The starting design is a 72-residue minibinder against BrxF, a P-loop-containing protein of the BREX-3 system from Limosilactobacillus mucosae.

Target sequence: MNDELLKAIQQSVNDIQGNYYKLKVIKTKSANVNELCKKLGLPYINVNLQLSLFLMKNQSKNNPLTAQQWINNLCKNYQVIVLDYFELLYKPSLKLQPISLMRNLSKYNGIILIWRYDVHRCSNGKISLVYANPNHLEYQIDDITTEEYMGEDYEI

Starting binder: MEKLTKKENENLIEVLKDYFEPSRDESSVDEFEKAIEKYDVNKKTLKEYKKLVKKYKDYFERNGYYYGEDLE

This is the structural model for those sequences.
Amino acid sequence: MNDELLKAIQQSVNDIQGNYYKLKVIKTKSANVNELCKKLGLPYINVNLQLSLFLMKNQSKNNPLTAQQWINNLCKNYQVIVLDYFELLYKPSLKLQPISLMRNLSKYNGIILIWRYDVHRCSNGKISLVYANPNHLEYQIDDITTEEYMGEDYEI
Amino acid sequence: MEKLTKKENENLIEVLKDYFEPSRDESSVDEFEKAIEKYDVNKKTLKEYKKLVKKYKDYFERNGYYYGEDLE
């Protein structure tokens, strides 16, 4: 059992209380996040899976707003939600800015993001989330604040 | 059990190609397969679906990009 990751998830829930943006990002490659969320009584969503199923049932041919509406409606249902495997939101055809979107939504509801890719720390206090597709050499870079980041990598 | 409409059958293939590229989330492909088992997919779509899933999994196994590594 990954006790450090469990504590980091619980600490993230505690830390967002009272913040204007109730957003935390936890870097981990652990396969156990769903199980840990169950132990903490936290809603856990595999975004790639659930959004794909939703789009299968509801997609019109050219409707990038459908994905944005789906994530908006999902997050409104929970005081705090853990979102894992959300790289589908980076698909260029969806025309989303995923971290900006999540930060805006986090004004109203707590959002804990599980990040599974690179993180670069900048000297100006900015933390960059870097998503790269090595087969296509595509880079997506999103910025978060130190307050939004749960410290170091939480490895197994 | 639940029969997919014609549009839903079309969407299934599109979603698999566009949003579940093998390079992004291998565990989601497996879970998607499990979730799709409860639907009655028409014959033509099911054949293409199984072909794509096999293509993605074979690529991962051959190239060592399993569990979220990028692939073509």

The binder lays two helices against a target helix. From the first, Glu8 forms a salt bridge with target Lys57, while Asn11, Leu12 and Val15 meet target Met56 and Ser52. From the second, Glu31, Phe32, Ala35 and Ile36 cover target Leu49, Leu53 and Met56. Between them, binder Asp25 rests on target Tyr85. Every structure and outcome here comes from computation, not from measurement at the bench.

## Position 2

What does E2Y do in the binder's opening loop? The prediction barely changes, and the starting design remains the current lead. Glu2 forms a salt bridge with target Lys57, whereas tyrosine finds no lasting partner. This charge pair appears dispensable.

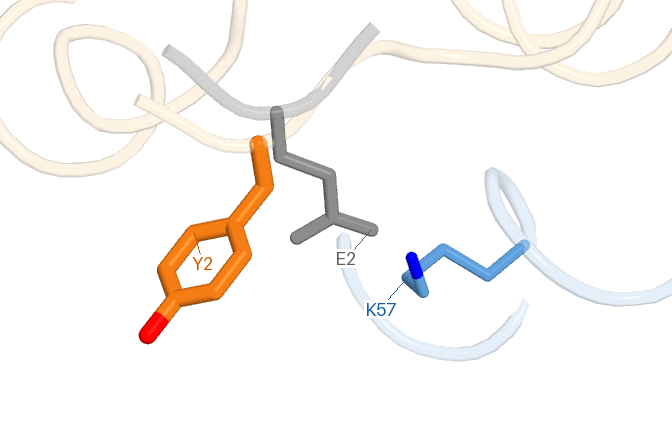
E2Y beside target Lys57, with the old side chain gray, the new one orange and target residues blue. Each close-up shows one of several predicted models, with close polar atoms joined by dashes; the text follows the consensus of the predictions, so the two can differ.

## Proline at 8

How does E8P fare in the first helix? It comes out far behind in the prediction. Glu8 lies against target Lys57 and pairs with its charge, but the mutant has no reliable placement at all. Proline lacks the backbone NH that a helix uses for hydrogen bonding, so it probably distorts this segment.

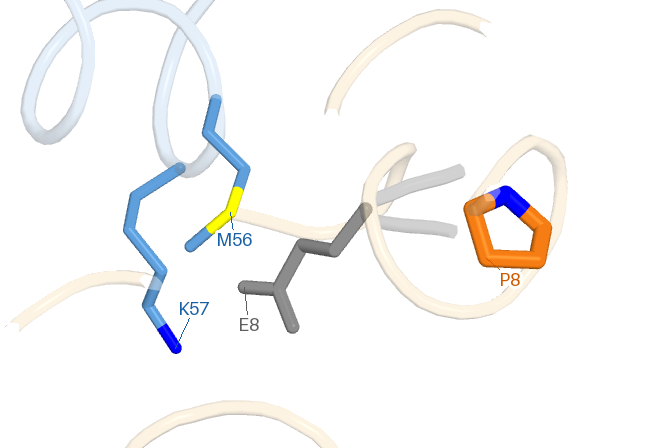
E8P laid onto the earlier pose, near target Met56 and Lys57.

## Glutamine at 8

And E8Q, at the same position? This mutant comes out ahead and becomes the current lead. The pose shifts, and Gln8 still lies along target Lys57, trading the salt bridge for a hydrogen bond to its backbone. Glutamine suits a helix and, unlike glutamate, can donate a hydrogen bond, which may matter more here than charge.

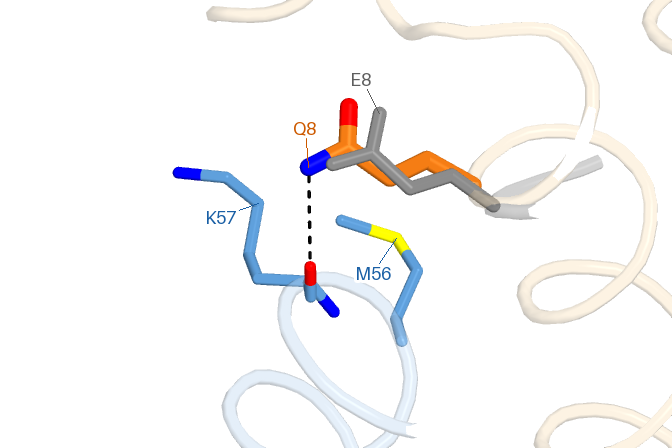
E8Q with target Met56 and Lys57.

## Position 12

What happens with L12Y, one turn along? The prediction puts it far behind the current lead. Leu12 sits against target Met56, a natural pairing of nonpolar side chains, while the mutant cannot be placed with any certainty. A rigid ring with a polar tip may not fit there.

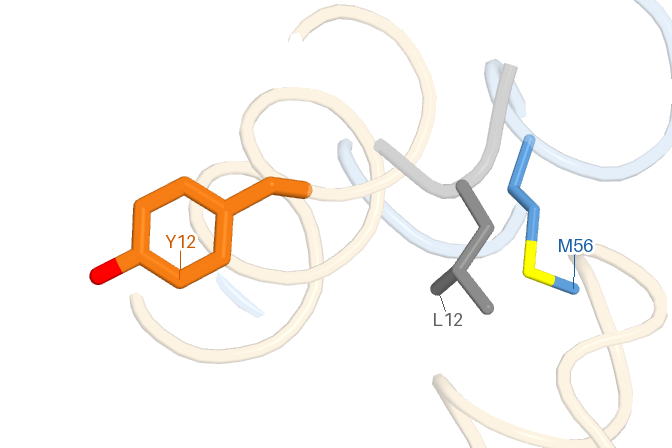
L12Y laid onto the earlier pose, beside target Met56.

## Position 25

How does D25L affect the loop between the helices? It comes out behind. Both aspartate and leucine rest on target Tyr85, so the contacts do not explain the loss. Aspartate may simply suit the loop's shape or exposure better.

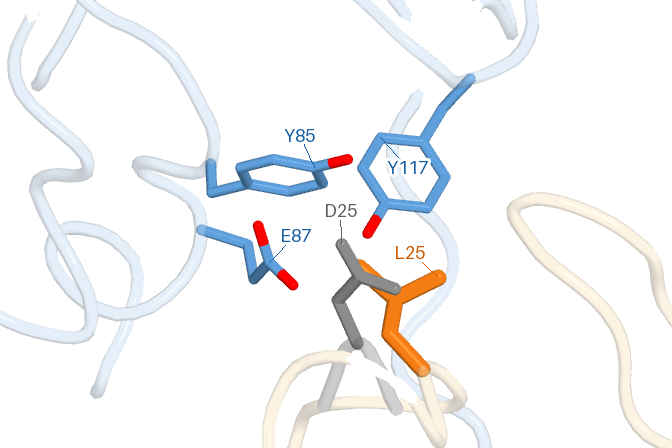
D25L with target Tyr85, Glu87 and Tyr117.

## Positions 10, 23 and 35

What comes of E10Q/S23G/A35V? The mutant falls far behind in the prediction. Position 10 stays clear of the target, Gly23 newly grazes target Tyr117 and Pro134, and Val35 adds target Leu49 to alanine's contact with Leu53. The pose shifts, bringing binder Glu21 to target Asn133 and binder Arg24 against target Glu87. These gains do not account for the result, and no single replacement can be blamed.

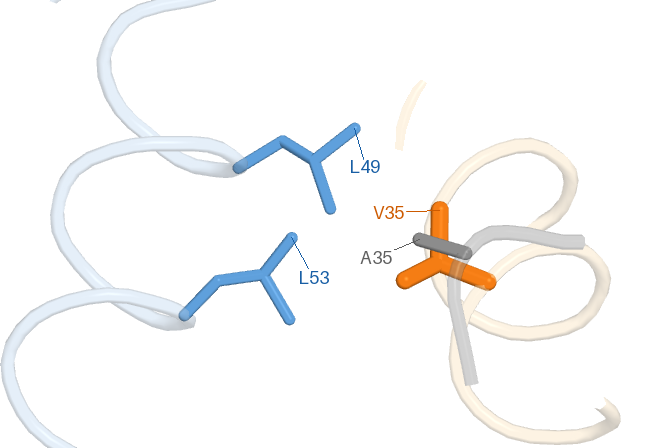
A35V with target Leu49 and Leu53.

## Positions 11, 15 and 24

Where does N11I/V15F/R24E land? Far behind the current lead, with no dependable pose. In the lead, Asn11 hydrogen-bonds to the backbone of target Leu55, Met56 and Gln59, Val15 nestles against target Ser52, Leu55 and Met56, and Arg24 brushes target Glu87 and Asn133. Isoleucine cannot make those side-chain bonds, phenylalanine may crowd the helix, and glutamate may repel Glu87. Any of these could contribute.

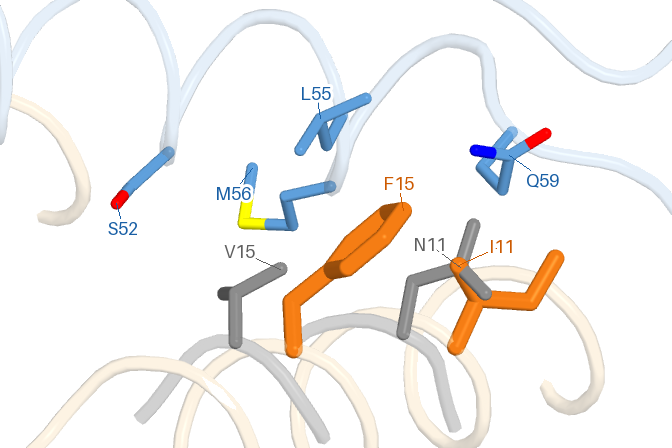
V15F and N11I laid onto the earlier pose, with target Ser52, Leu55, Met56 and Gln59.

## Positions 21, 22 and 42

What about E21Q/P22E/N42Q? It comes out ahead, and all three replacements pass into the current lead. Pro22, at the end of the first helix, has no steady partner. Glu22 lies against target Glu87, Leu88 and Lys91, hydrogen-bonds to His136, and bonds to Asn133 through its own backbone. Gln21 keeps a bond to target Asn135, now through its backbone, and position 42 stays away from the interface. The pose shifts, and binder Phe32 loses target Leu49. Glu22 is the tempting explanation, but it is never tested alone.

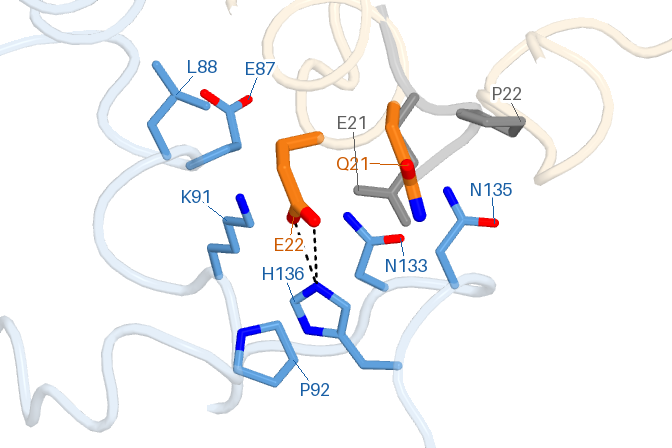
P22E and E21Q, with the old binder laid onto the new pose, among target Glu87, Leu88, Lys91, Asn133, Asn135 and His136.

## Glycine at 11

How does the binder respond to N11G? It drops far behind in the prediction. Asparagine's hydrogen bonds to the target backbone disappear, and glycine only skims target Met56 and Gln59, although binder Phe32 regains target Leu49. The missing amide is a likely cause, and glycine may also loosen the helix.

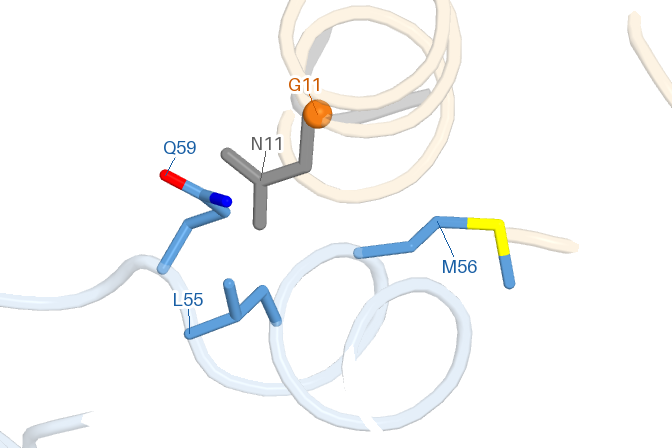
N11G with target Leu55, Met56 and Gln59.

## Aspartate at 69

What does E69D do near the binder's C-terminus? It comes out about level, so the current lead stands. Neither acid holds a contact with the target, and shortening this loop side chain seems to matter little.

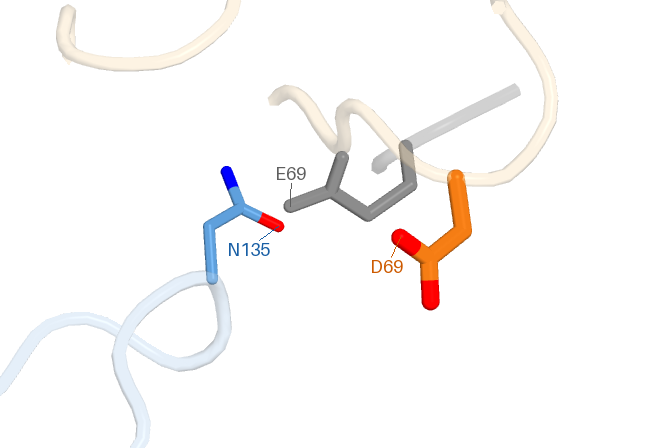
E69D near target Asn135.

## Position 24

And R24L, in the connecting loop? The prediction is essentially a tie, and Arg24 stays. Arginine lies against target Glu87, Tyr117, Tyr131 and Asn133 and hydrogen-bonds to the backbone of Ala132. Leucine gives up Ala132 and Asn133, keeps the others, and bonds to Glu87 through its own backbone. Its hydrocarbon side chain may stand in for arginine's stalk, suggesting that positive charge is optional.

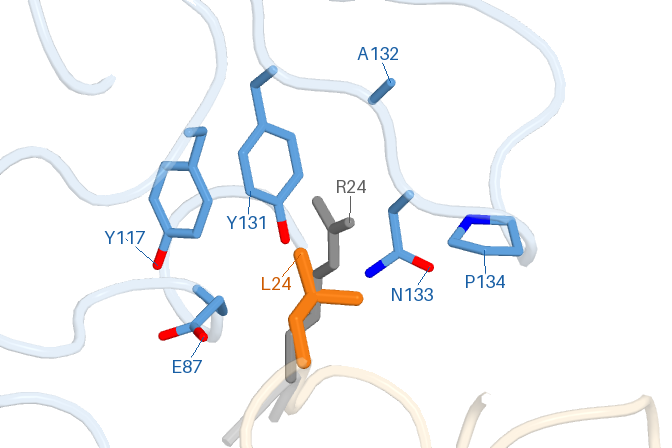
R24L with target Glu87, Tyr117, Tyr131, Ala132, Asn133 and Pro134.

## Positions 2, 35 and 36

How does E2I/A35L/I36E compare? It comes out far behind. Ile2 loses the salt bridge to target Lys57. Where Ala35 meets target Leu49 and Leu53, leucine only grazes Leu53, and Glu36 loses isoleucine's light touch on that residue. The pose shifts: the second helix gains contacts with target Asn46 and Leu49, but binder Asn11 loses its bonds to target Leu55 and Gln59, and binder Tyr19 leaves Leu49. Since E2Y gives up the same salt bridge harmlessly, suspicion falls on positions 35 and 36, though neither is isolated.

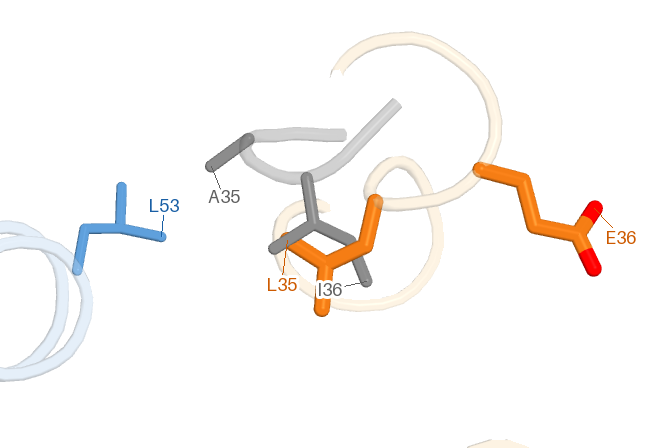
A35L and I36E beside target Leu53, with the old binder laid onto the new pose.

## Positions 15, 19 and 23

What follows from V15I/Y19E/S23H? The prediction leaves it far behind, without a trustworthy pose. In the current lead, Val15 fits against target Ser52, Leu55 and Met56, Tyr19 covers target Asn48 and Leu49, and Ser23 brushes Asn48. A charge beside Leu49 could be costly, as could extra bulk at 15 or 23, but these effects cannot be separated.

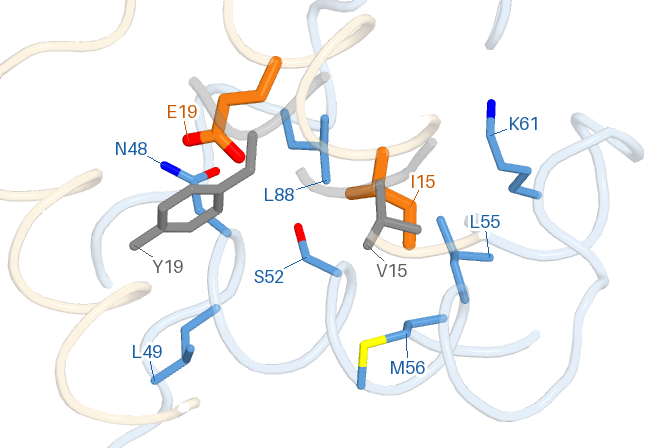
V15I and Y19E with target Asn48, Leu49, Ser52, Leu55, Met56, Lys61 and Leu88.

## Glutamine at 69

What does E69Q change? Very little in the prediction, and the current lead is kept. Gln69 just reaches target Asn135, where glutamate has no steady contact, and binder Glu31 loses a hydrogen bond to target Asn46. Position 69 again looks peripheral.

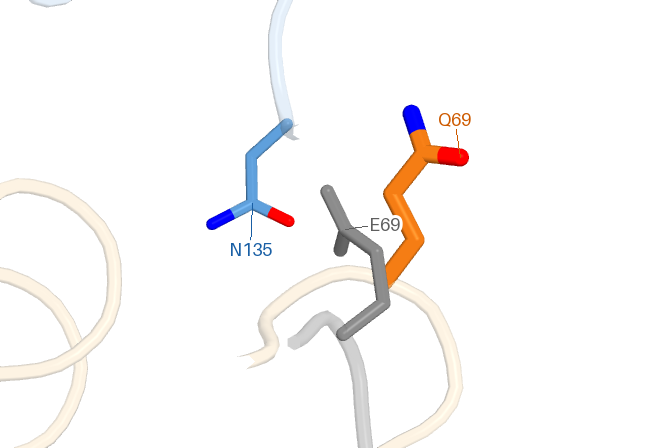
E69Q beside target Asn135.

## Position 36

How does I36F fare in the second helix? This mutant comes out behind. Isoleucine lightly touches target Leu53, while phenylalanine grazes Met56 instead. Binder Arg24 gains a backbone bond to target Glu87, but binder Asn11 loses its packing against Met56 and its bond to Gln59. The ring may be disturbing the first helix's fit.

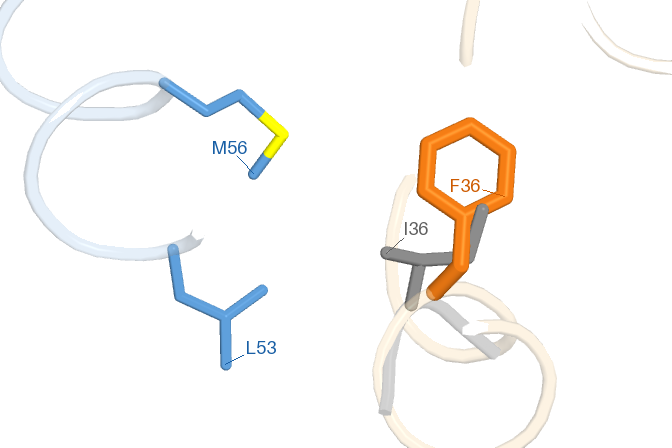
I36F with target Leu53 and Met56.

## Aspartate at 11

What happens with N11D? It comes out far behind in the prediction. Asp11 still touches target Met56 and adds a salt bridge to Lys61, and binder Glu14, Asp25 and Phe32 gain contacts too. Yet the hydrogen bonds to the target backbone vanish. Aspartate has nearly asparagine's shape but cannot donate to backbone carbonyls. Neither can the side chains in N11G or N11I, which points to the amide as the important feature.

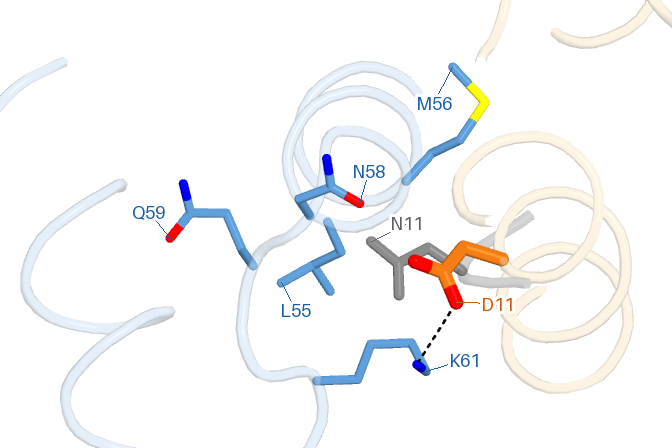
N11D with target Leu55, Met56, Asn58, Gln59 and Lys61.

## Position 19

What does Y19L do in the first helix? It comes out ahead and becomes the current lead. Tyrosine covers target Asn48 and Leu49, whereas leucine keeps Asn48 and reaches Ser52 and Leu88. Binder Gln21 and Glu22 now rest against target His136, and binder Ser28 hydrogen-bonds to Asn48, while binder Asp25, Glu31 and Ala35 each lose a contact. A smaller nonpolar side chain seems to seat this end of the helix more snugly.

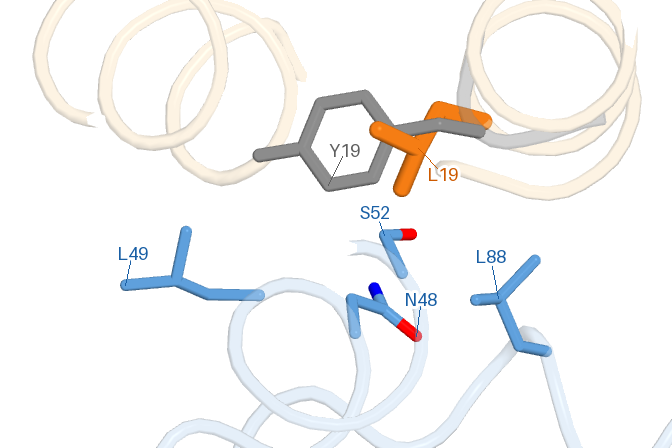
Y19L with target Asn48, Leu49, Ser52 and Leu88.

## What BrxF wants from a binder

The best design overall carries E8Q/Y19L/E21Q/P22E/N42Q. It comes out far ahead of the start, and its interface is predicted with confidence.

Final binder: MEKLTKKQNENLIEVLKDLFQESRDESSVDEFEKAIEKYDVQKKTLKEYKKLVKKYKDYFERNGYYYGEDLE

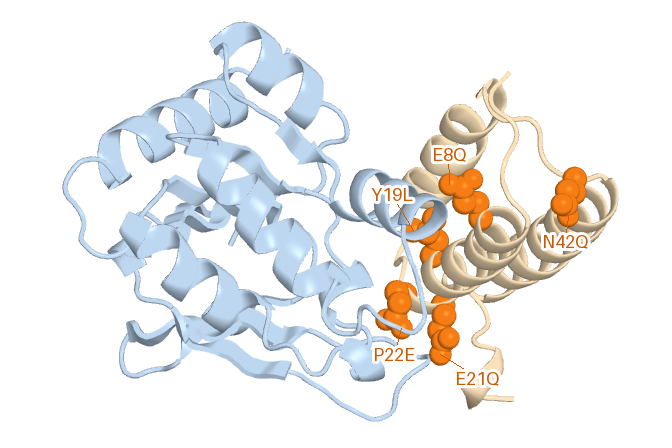
The final complex, with the target pale blue, the binder pale orange and side chains that differ from the start as orange spheres.

The predictions favor a first helix that hydrogen-bonds to the target backbone from Leu55 to Gln59. That calls for neutral amides, glutamine at binder position 8 and especially asparagine at 11. Beside them, modest nonpolar side chains suit the surface: Leu12 against target Met56, Val15 against Ser52 and Leu55, and Leu19 against Asn48, Ser52 and Leu88. Binder Phe32 and Ala35 cover target Leu53, with Phe32 also reaching Leu49.

At the other end, the predictions favor Gln21 and Glu22, as introduced together with Gln42, against target Asn133, Asn135 and His136. Binder position 24 accepts arginine or leucine against target Glu87 and Tyr117, and 25 prefers aspartate to leucine. Positions 2 and 69 tolerate the single replacements tried.

The predictions argue against proline at 8, glycine or aspartate at 11, and aromatic rings at 12 or 36. Larger residues at 15 or 35 and glutamate at 19 or 36 are suspect, though they appear only in combinations. On this modelled surface, a new salt bridge is a poor trade for well-placed hydrogen bonds to the target's backbone.